Nanobody variants against a Sphingomonas DUF6894 protein

The target is a DUF6894 domain-containing protein from Sphingomonas.

Target sequence: MPAYRFRLCTPDHHPHTAERRELPDLRQALIAGHSLARALLRHRNGRTPVRGSLDIEDDGDQPVARILLADLARQLS

Starting nanobody: QVQLVETGGGLVQPGGSLRLSCTASGYTSDDVLMNWVRQAPGKGLEWLSGIFVPLGSTYYVDSVKGRFTISRDNAKNTLYLQMNSLQPDDTAVYFCARNDLNTPSPEYSYWGQGTQVTVSS

Backbone model:
Amino acid sequence: MPAYRFRLCTPDHHPHTAERRELPDLRQALIAGHSLARALLRHRNGRTPVRGSLDIEDDGDQPVARILLADLARQLS
Amino acid sequence: QVQLVETGGGLVQPGGSLRLSCTASGYTSDDVLMNWVRQAPGKGLEWLSGIFVPLGSTYYVDSVKGRFTISRDNAKNTLYLQMNSLQPDDTAVYFCARNDLNTPSPEYSYWGQGTQVTVSS
Repeated sequence: MPAYRFRLCTPDHHPHTAERRELPDLRQALIAGHSLARALLRHRNGRTPVRGSLDIEDDGDQPVARILLADLARQLS
Repeated sequence: QVQLVETGGGLVQPGGSLRLSCTASGYTSDDVLMNWVRQAPGKGLEWLSGIFVPLGSTYYVDSVKGRFTISRDNAKNTLYLQMNSLQPDDTAVYFCARNDLNTPSPEYSYWGQGTQVTVSS
């Protein structure tokens, strides 16, 4: 089963932690990534968007998706 | 109730092109992932491409990059797949699938009935 890593990337140099999940395809990885990104946005003081992205990488460390948190917050508000 | 209907399949020679359409009706929202998935005869489902509607981001498996293009007409709530340089191993039933992302179960997918694409000389 393919593996994907989910990494929060921010401009303020916070330590980057990658969560690894085995998922059948990129579609399931996108669904999981969106759920994580929504959870991150819910746990903020929601007055300003989070600067940064939730990045999804495949087994070869290739970037396969990038969810821009500020843009997502604006679309969902 | 969300309904998805695929059209545009058919018989095409190798190297040919087809454009598939998926029209959504019923309750709809913009917080969705729209997808194209295919199933070749006797095979499992293969996800091909998706569009993350809130941001307009598009995604592809490597095997179709450069040949297939996903797009969406917001006004008509219609999803498209432009398929170029078709080969016999692209023969499959092509499904449109939708995941509503602002729900308790975003992994649940709505599926169309599919449209047959056959690539043969």

Every structure and every effect on binding described here is a computed prediction, not a measurement.

Round 1. Y59L and N99L go in together. Y59, in the binder's CDR2, rests on target L30 and A65, while N99, in CDR3, hydrogen-bonds to target R27 and lies against I31. The predicted call is that the pair greatly reduces binding, so the starting design remains the incumbent. The variant cannot be placed reliably on the target, which leaves its contacts unknown. Losing the aromatic ring, the hydrogen-bonding amide or both could be responsible.

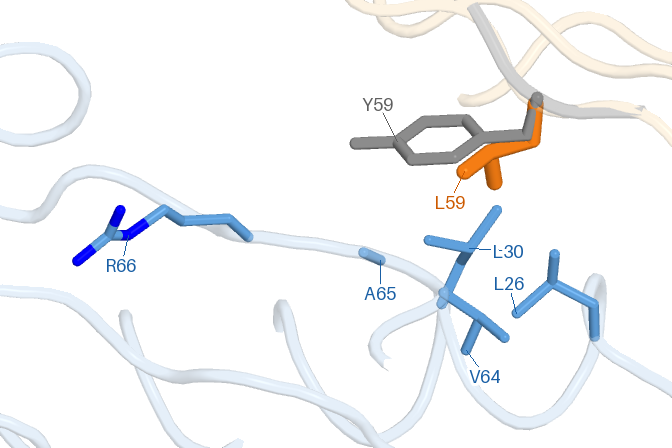
Y59L laid onto the earlier pose near target L26, L30, V64, A65 and R66, with the old side chain gray, the new one orange and target residues blue. The close-ups each come from a single predicted structure, whose polar contacts are dashed; some don't hold up in repeat predictions, and the text doesn't count them.

Round 2. F52H changes a CDR2 ring that sits against target H34. The variant is predicted to bind about as strongly as the incumbent, which stays. H52 still meets target H34, although binder D31 loses its hydrogen bond to that residue. A smaller, more polar ring seems able to cover this spot about as well.

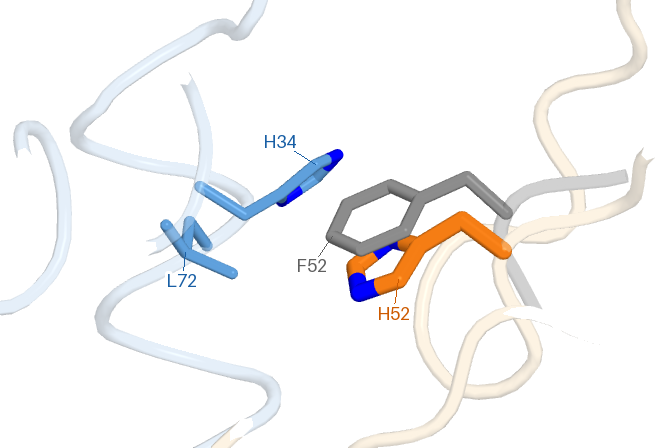
F52H beside target H34 and L72.

Round 3. P104G replaces a CDR3 proline that has no lasting contact with the target. The computed result is much tighter binding, and the variant becomes the incumbent. G104 only grazes target I31 and S35, but contacts change around it. The backbone of binder P106 now hydrogen-bonds to target R27, binder L33 also reaches R27, and binder L55 meets target I67. Binder N35 leaves target R27, P106 leaves target I31, and N102 loses its hydrogen bond to target R38. Glycine probably helps by letting the loop settle in a way that rigid proline prevents.

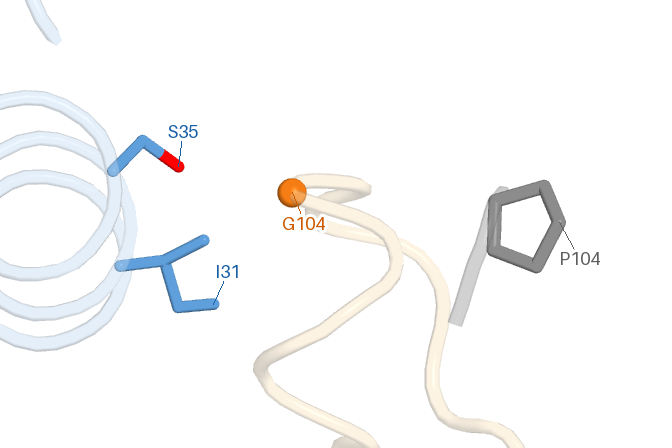
P104G near target I31 and S35, with the old binder laid onto the new pose.

Round 4. L33F enlarges a CDR1 residue lying against target R27, and G104P restores proline where glycine brushes target I31 and S35. With both swaps, predicted affinity stays about where it was, and neither is kept. The pose shifts: F33 covers target L30, I31 and H34, while P104 makes no stable contact. Binder D31, N35 and W47 gain packing, but the D31 hydrogen bond to target H34 goes, as do some contacts of binder L55 and Y59. This variant differs from the start only by L33F, so the ring appears to make up for the proline's cost, perhaps by covering more of the target helix.

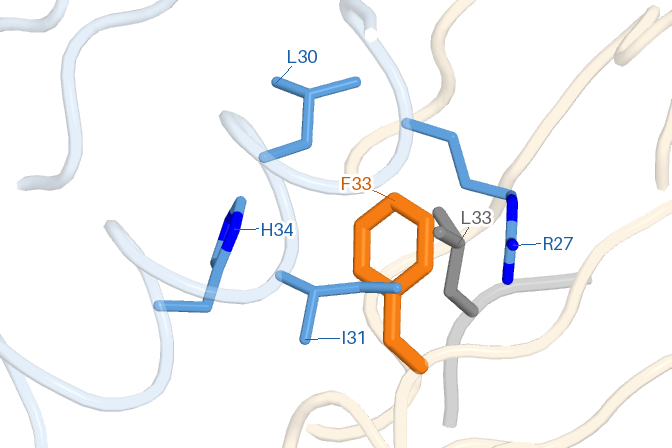
L33F among target R27, L30, I31 and H34.

Round 5. P54L alters a CDR2 residue that touches target Q75, and G104L adds a side chain near target I31 and S35. Taking on both is predicted to improve binding, and this variant is the new incumbent. L54 keeps the Q75 contact, while L104 finds no consistent partner. Binder F52 gains target L30, and binder L55 trades target I67 for L72. Binder L33 leaves target R27, and D31 loses its hydrogen bond to target H34. Better seating of CDR2 is a plausible cause, though this round alone cannot separate the swaps.

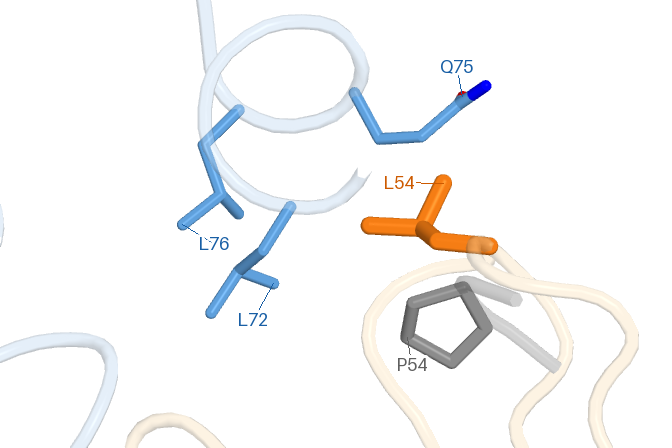
P54L beside target L72, Q75 and L76.

Round 6. L33Q and F52M change binder residues that lie, respectively, on target I31 and on target L30 and H34. The prediction is sharply reduced binding, and both are dropped. M52 retains the ring's partners, whereas Q33 only skims target R27, L30 and I31. A polar amide probably suits this hydrophobic patch poorly, but the flexible methionine may share the blame.

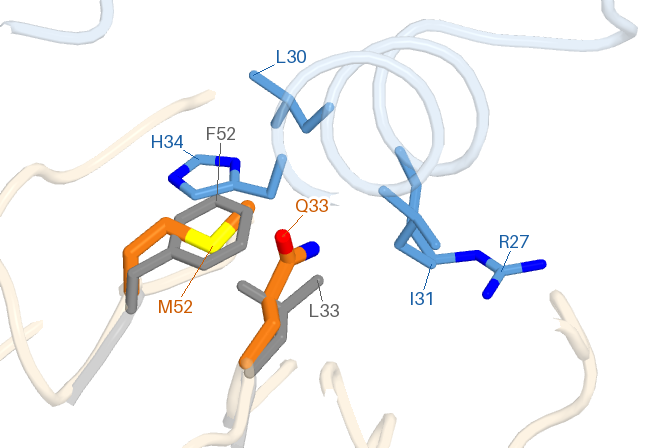
F52M and L33Q with target R27, L30, I31 and H34.

Round 7. L104G removes a CDR3 side chain that has no regular contact with the target. The variant is predicted to bind more strongly than the incumbent and replaces it. G104 again brushes target I31 and S35, with no other contact changing. Glycine now outranks both proline and leucine here, which suggests that the loop benefits from flexibility or a lack of bulk. This design also differs from the round 3 incumbent only by P54L, so that swap earns credit of its own.

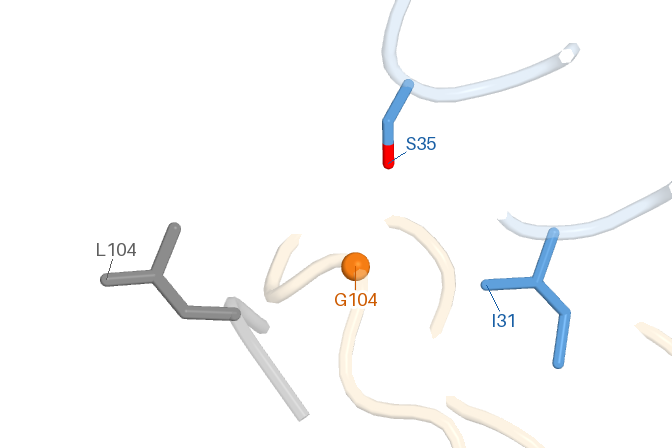
L104G near target I31 and S35, with the old binder laid onto the new pose.

Round 8. Y59V shortens the CDR2 side chain resting on target L30 and A65. Binding is computed to be weaker, so Y59 stays. V59 touches target L26 and L30 but no longer A65. Tyrosine seems to bridge the target's helix and strand, a span that valine is probably too short to make.

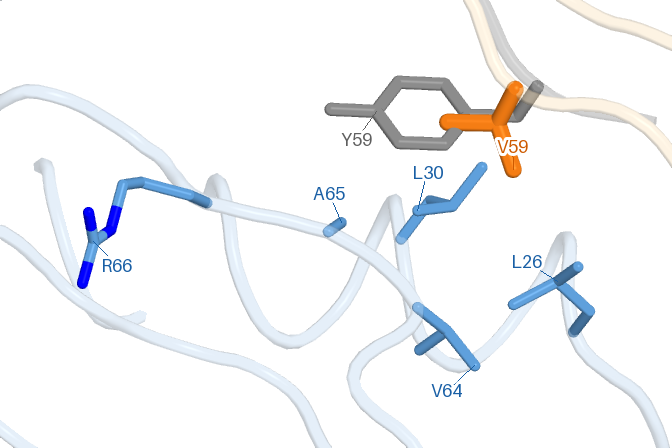
Y59V with target L26, L30, V64, A65 and R66.

Round 9. F52Y adds a hydroxyl to the CDR2 ring that contacts target L30 and H34. With this swap, predicted affinity falls, and the incumbent holds. Y52 keeps H34, reaches target L72 and hydrogen-bonds to target R38, but gives up L30. Binder L54, L55 and L101 gain contacts, while binder L33 comes off target I31. The contacts do not clearly explain the loss, though accommodating the hydroxyl may disturb packing on L30 and I31.

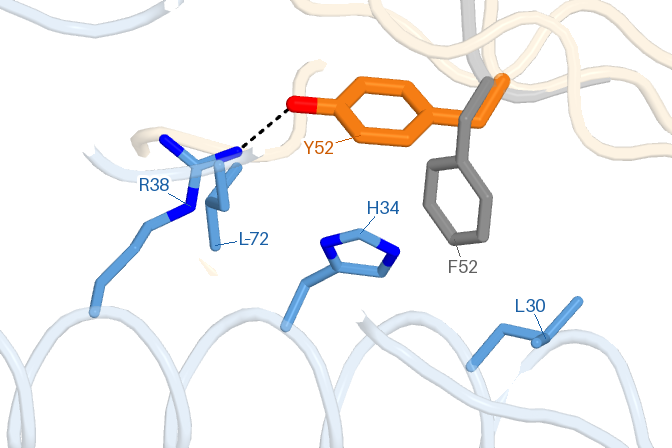
F52Y among target L30, H34, R38 and L72.

Round 10. N99D puts a negative charge on the CDR3 residue that hydrogen-bonds to target R27 and leans on I31. Were the binder to adopt it, the expected result would be a loss of binding, so N99 is retained. D99 forms a salt bridge with R27 and still touches I31. However, binder Y108 loses its hydrogen bond to R27, and binder P106 exchanges packing on target Q28 for a backbone hydrogen bond. The salt bridge may not repay the cost of stripping water from a charge and upsetting the bonds around R27.

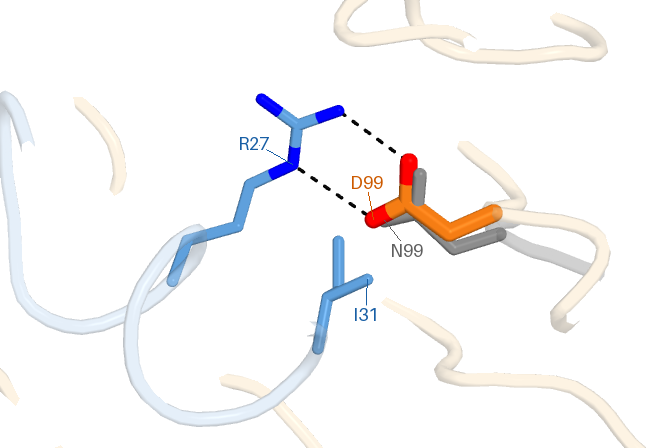
N99D beside target R27 and I31.

Round 11. L33W places the largest aromatic side chain where CDR1 meets target I31. The predicted call is a large drop in binding, and L33 stays. W33 sits on target L30 instead. Binder F52 loses target L30, N99 loses target I31 and L101 loses target H34, which binder Y59 now touches. Phenylalanine is accommodated in round 4, on a different background, so the likely trouble is tryptophan's extra bulk displacing its neighbors.

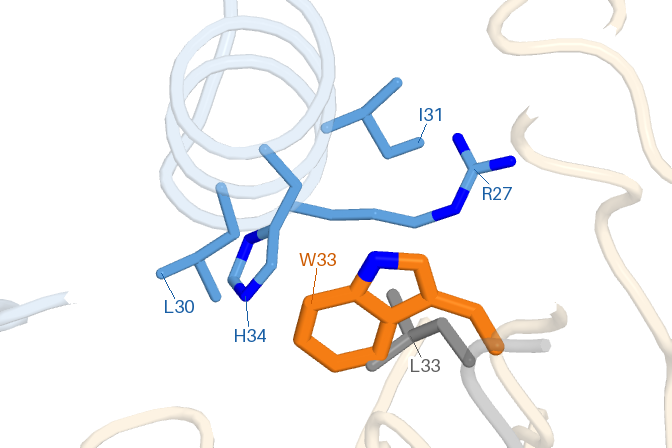
L33W among target R27, L30, I31 and H34.

Round 12. N102Y and Y108Q both fall in CDR3, where N102 grazes target R38 and Y108 both lies against target R27 and hydrogen-bonds to it. The variant is predicted to bind far less strongly than the incumbent and is set aside. Y102 remains at the fringe of R38, while Q108 has no lasting contact. Binder P106 loses its backbone bond to R27 and moves from target Q28 to I31, and binder N35 picks up R27. A loosened hold on R27 is the likeliest cause, although the swaps are not separated.

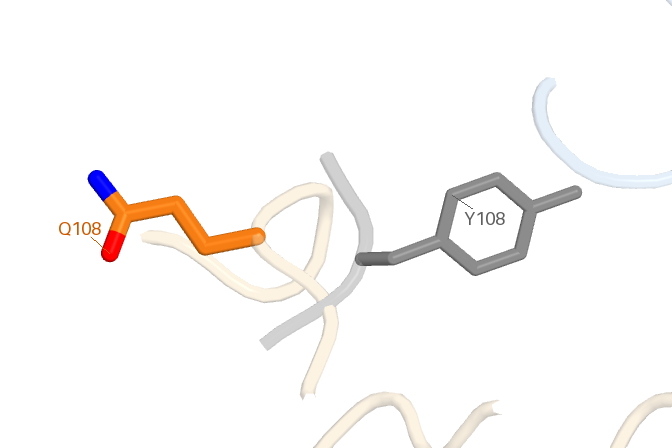
Y108Q, with the old binder laid onto the new pose and no target residue near enough to draw.

Round 13. N102R brings a positive charge to the CDR3 position that skims target R38. Computed binding is essentially unaltered, and the swap is not carried forward. R102 likewise makes only glancing contact with R38. The like charges probably have room to avoid each other at this edge of the interface.

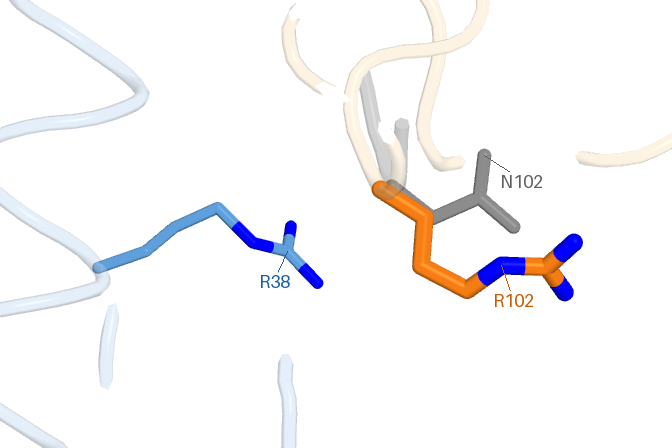
N102R near target R38.

Round 14. F52P removes the CDR2 ring lying against target L30 and H34. With it, predicted affinity stays roughly level, and the incumbent keeps F52. P52 holds H34 but not L30, while binder Y59 gains target L26 and L101 gains target I31. These contacts may compensate, and an aromatic ring does not appear essential here.

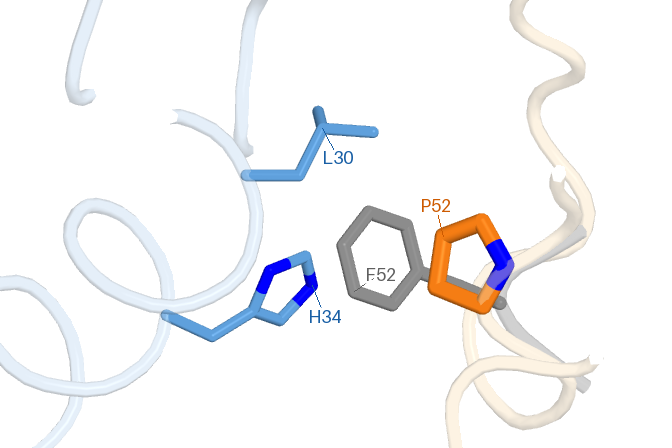
F52P beside target L30 and H34.

Round 15. N102Q lengthens the CDR3 amide that brushes target R38. Adopting it would be expected to leave binding about the same, so N102 remains. Q102 hardly engages R38 either, which supports the view that this position contributes little.

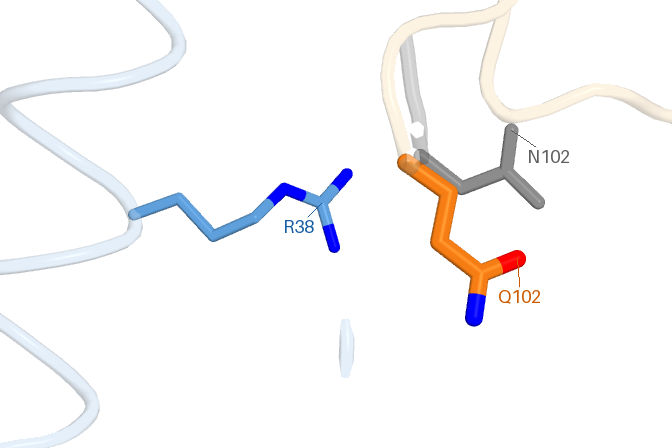
N102Q near target R38.

Round 16. G104L and Y108W enlarge two CDR3 residues: the glycine grazing target I31 and S35, and the tyrosine that rests on and hydrogen-bonds to target R27. The prediction is reduced binding, and neither swap is kept. L104 now presses on S35, W108 stays against R27 without the hydrogen bond, and binder L101 leaves target H34. Round 7 already shows a cost for leucine at 104, so whether tryptophan adds to it is unclear.

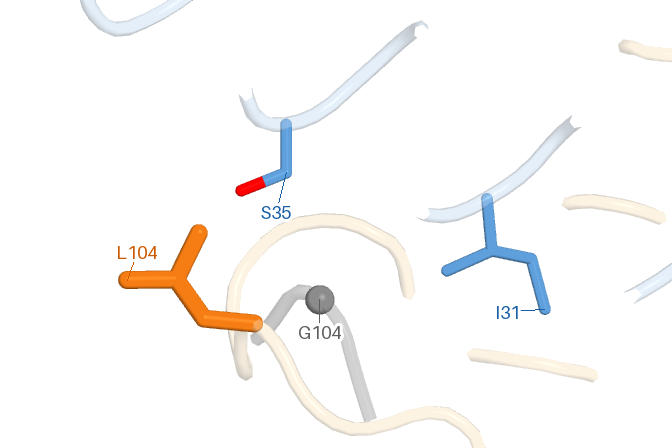
G104L beside target I31 and S35.

Round 17. Y59F removes the hydroxyl from the CDR2 ring on target L30 and A65, and N99P replaces the CDR3 residue that bonds to target R27 and touches I31. The variant is predicted to bind far more weakly than the incumbent, which stands. No trustworthy pose emerges, so contacts cannot explain the result. Proline lacks the side-chain amide and constrains the backbone, making it the stronger suspect, but Y59F is not tested alone.

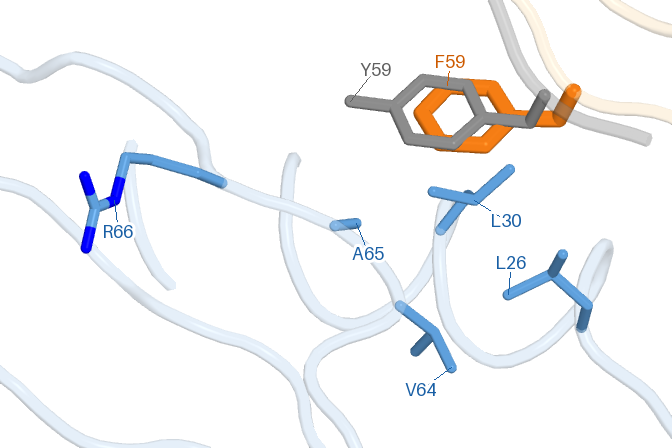
Y59F with target L26, L30, V64, A65 and R66.

The best design overall is the round 7 incumbent, which carries P54L and P104G. It is predicted to bind far better than the start, and its interface is modelled with confidence.

Final nanobody: QVQLVETGGGLVQPGGSLRLSCTASGYTSDDVLMNWVRQAPGKGLEWLSGIFVLLGSTYYVDSVKGRFTISRDNAKNTLYLQMNSLQPDDTAVYFCARNDLNTGSPEYSYWGQGTQVTVSS

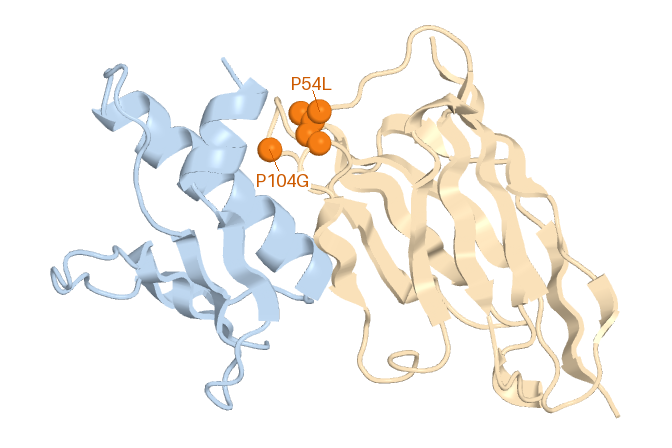
The whole final complex, with the target pale blue, the binder pale orange and the side chains changed by P54L and P104G as orange spheres.

The predictions favor a binder that surrounds target R27 with neutral hydrogen-bonding groups: the N99 amide, the P106 backbone and Y108, whose ring also lies against it. They also favor hydrophobic cover along the same target helix. Framework W47 covers target L26, R27 and L30, binder L33 covers target I31, and binder F52 and L101 meet target H34. Binder Y59 has the reach to join target L30 and A65. Farther out, binder D31 forms a salt bridge with target R38, and binder L54 and L55 lie against target D71, L72 and Q75.

On the binder, the predictions prefer glycine at 104, leucine over proline at 54, and a moderately sized hydrophobic residue at 33, where phenylalanine looks useful but is untested alongside G104. Position 52 tolerates histidine or proline, and 102 tolerates arginine or glutamine, all without gain. The swaps to avoid are L33W, F52Y, Y59V and N99D, with L33Q, N99L, N99P and Y108Q suspect from paired swaps only. A new hydrogen bond or salt bridge is not enough to raise predicted affinity in F52Y or N99D, where existing contacts on target R27, L30 or I31 are given up in exchange.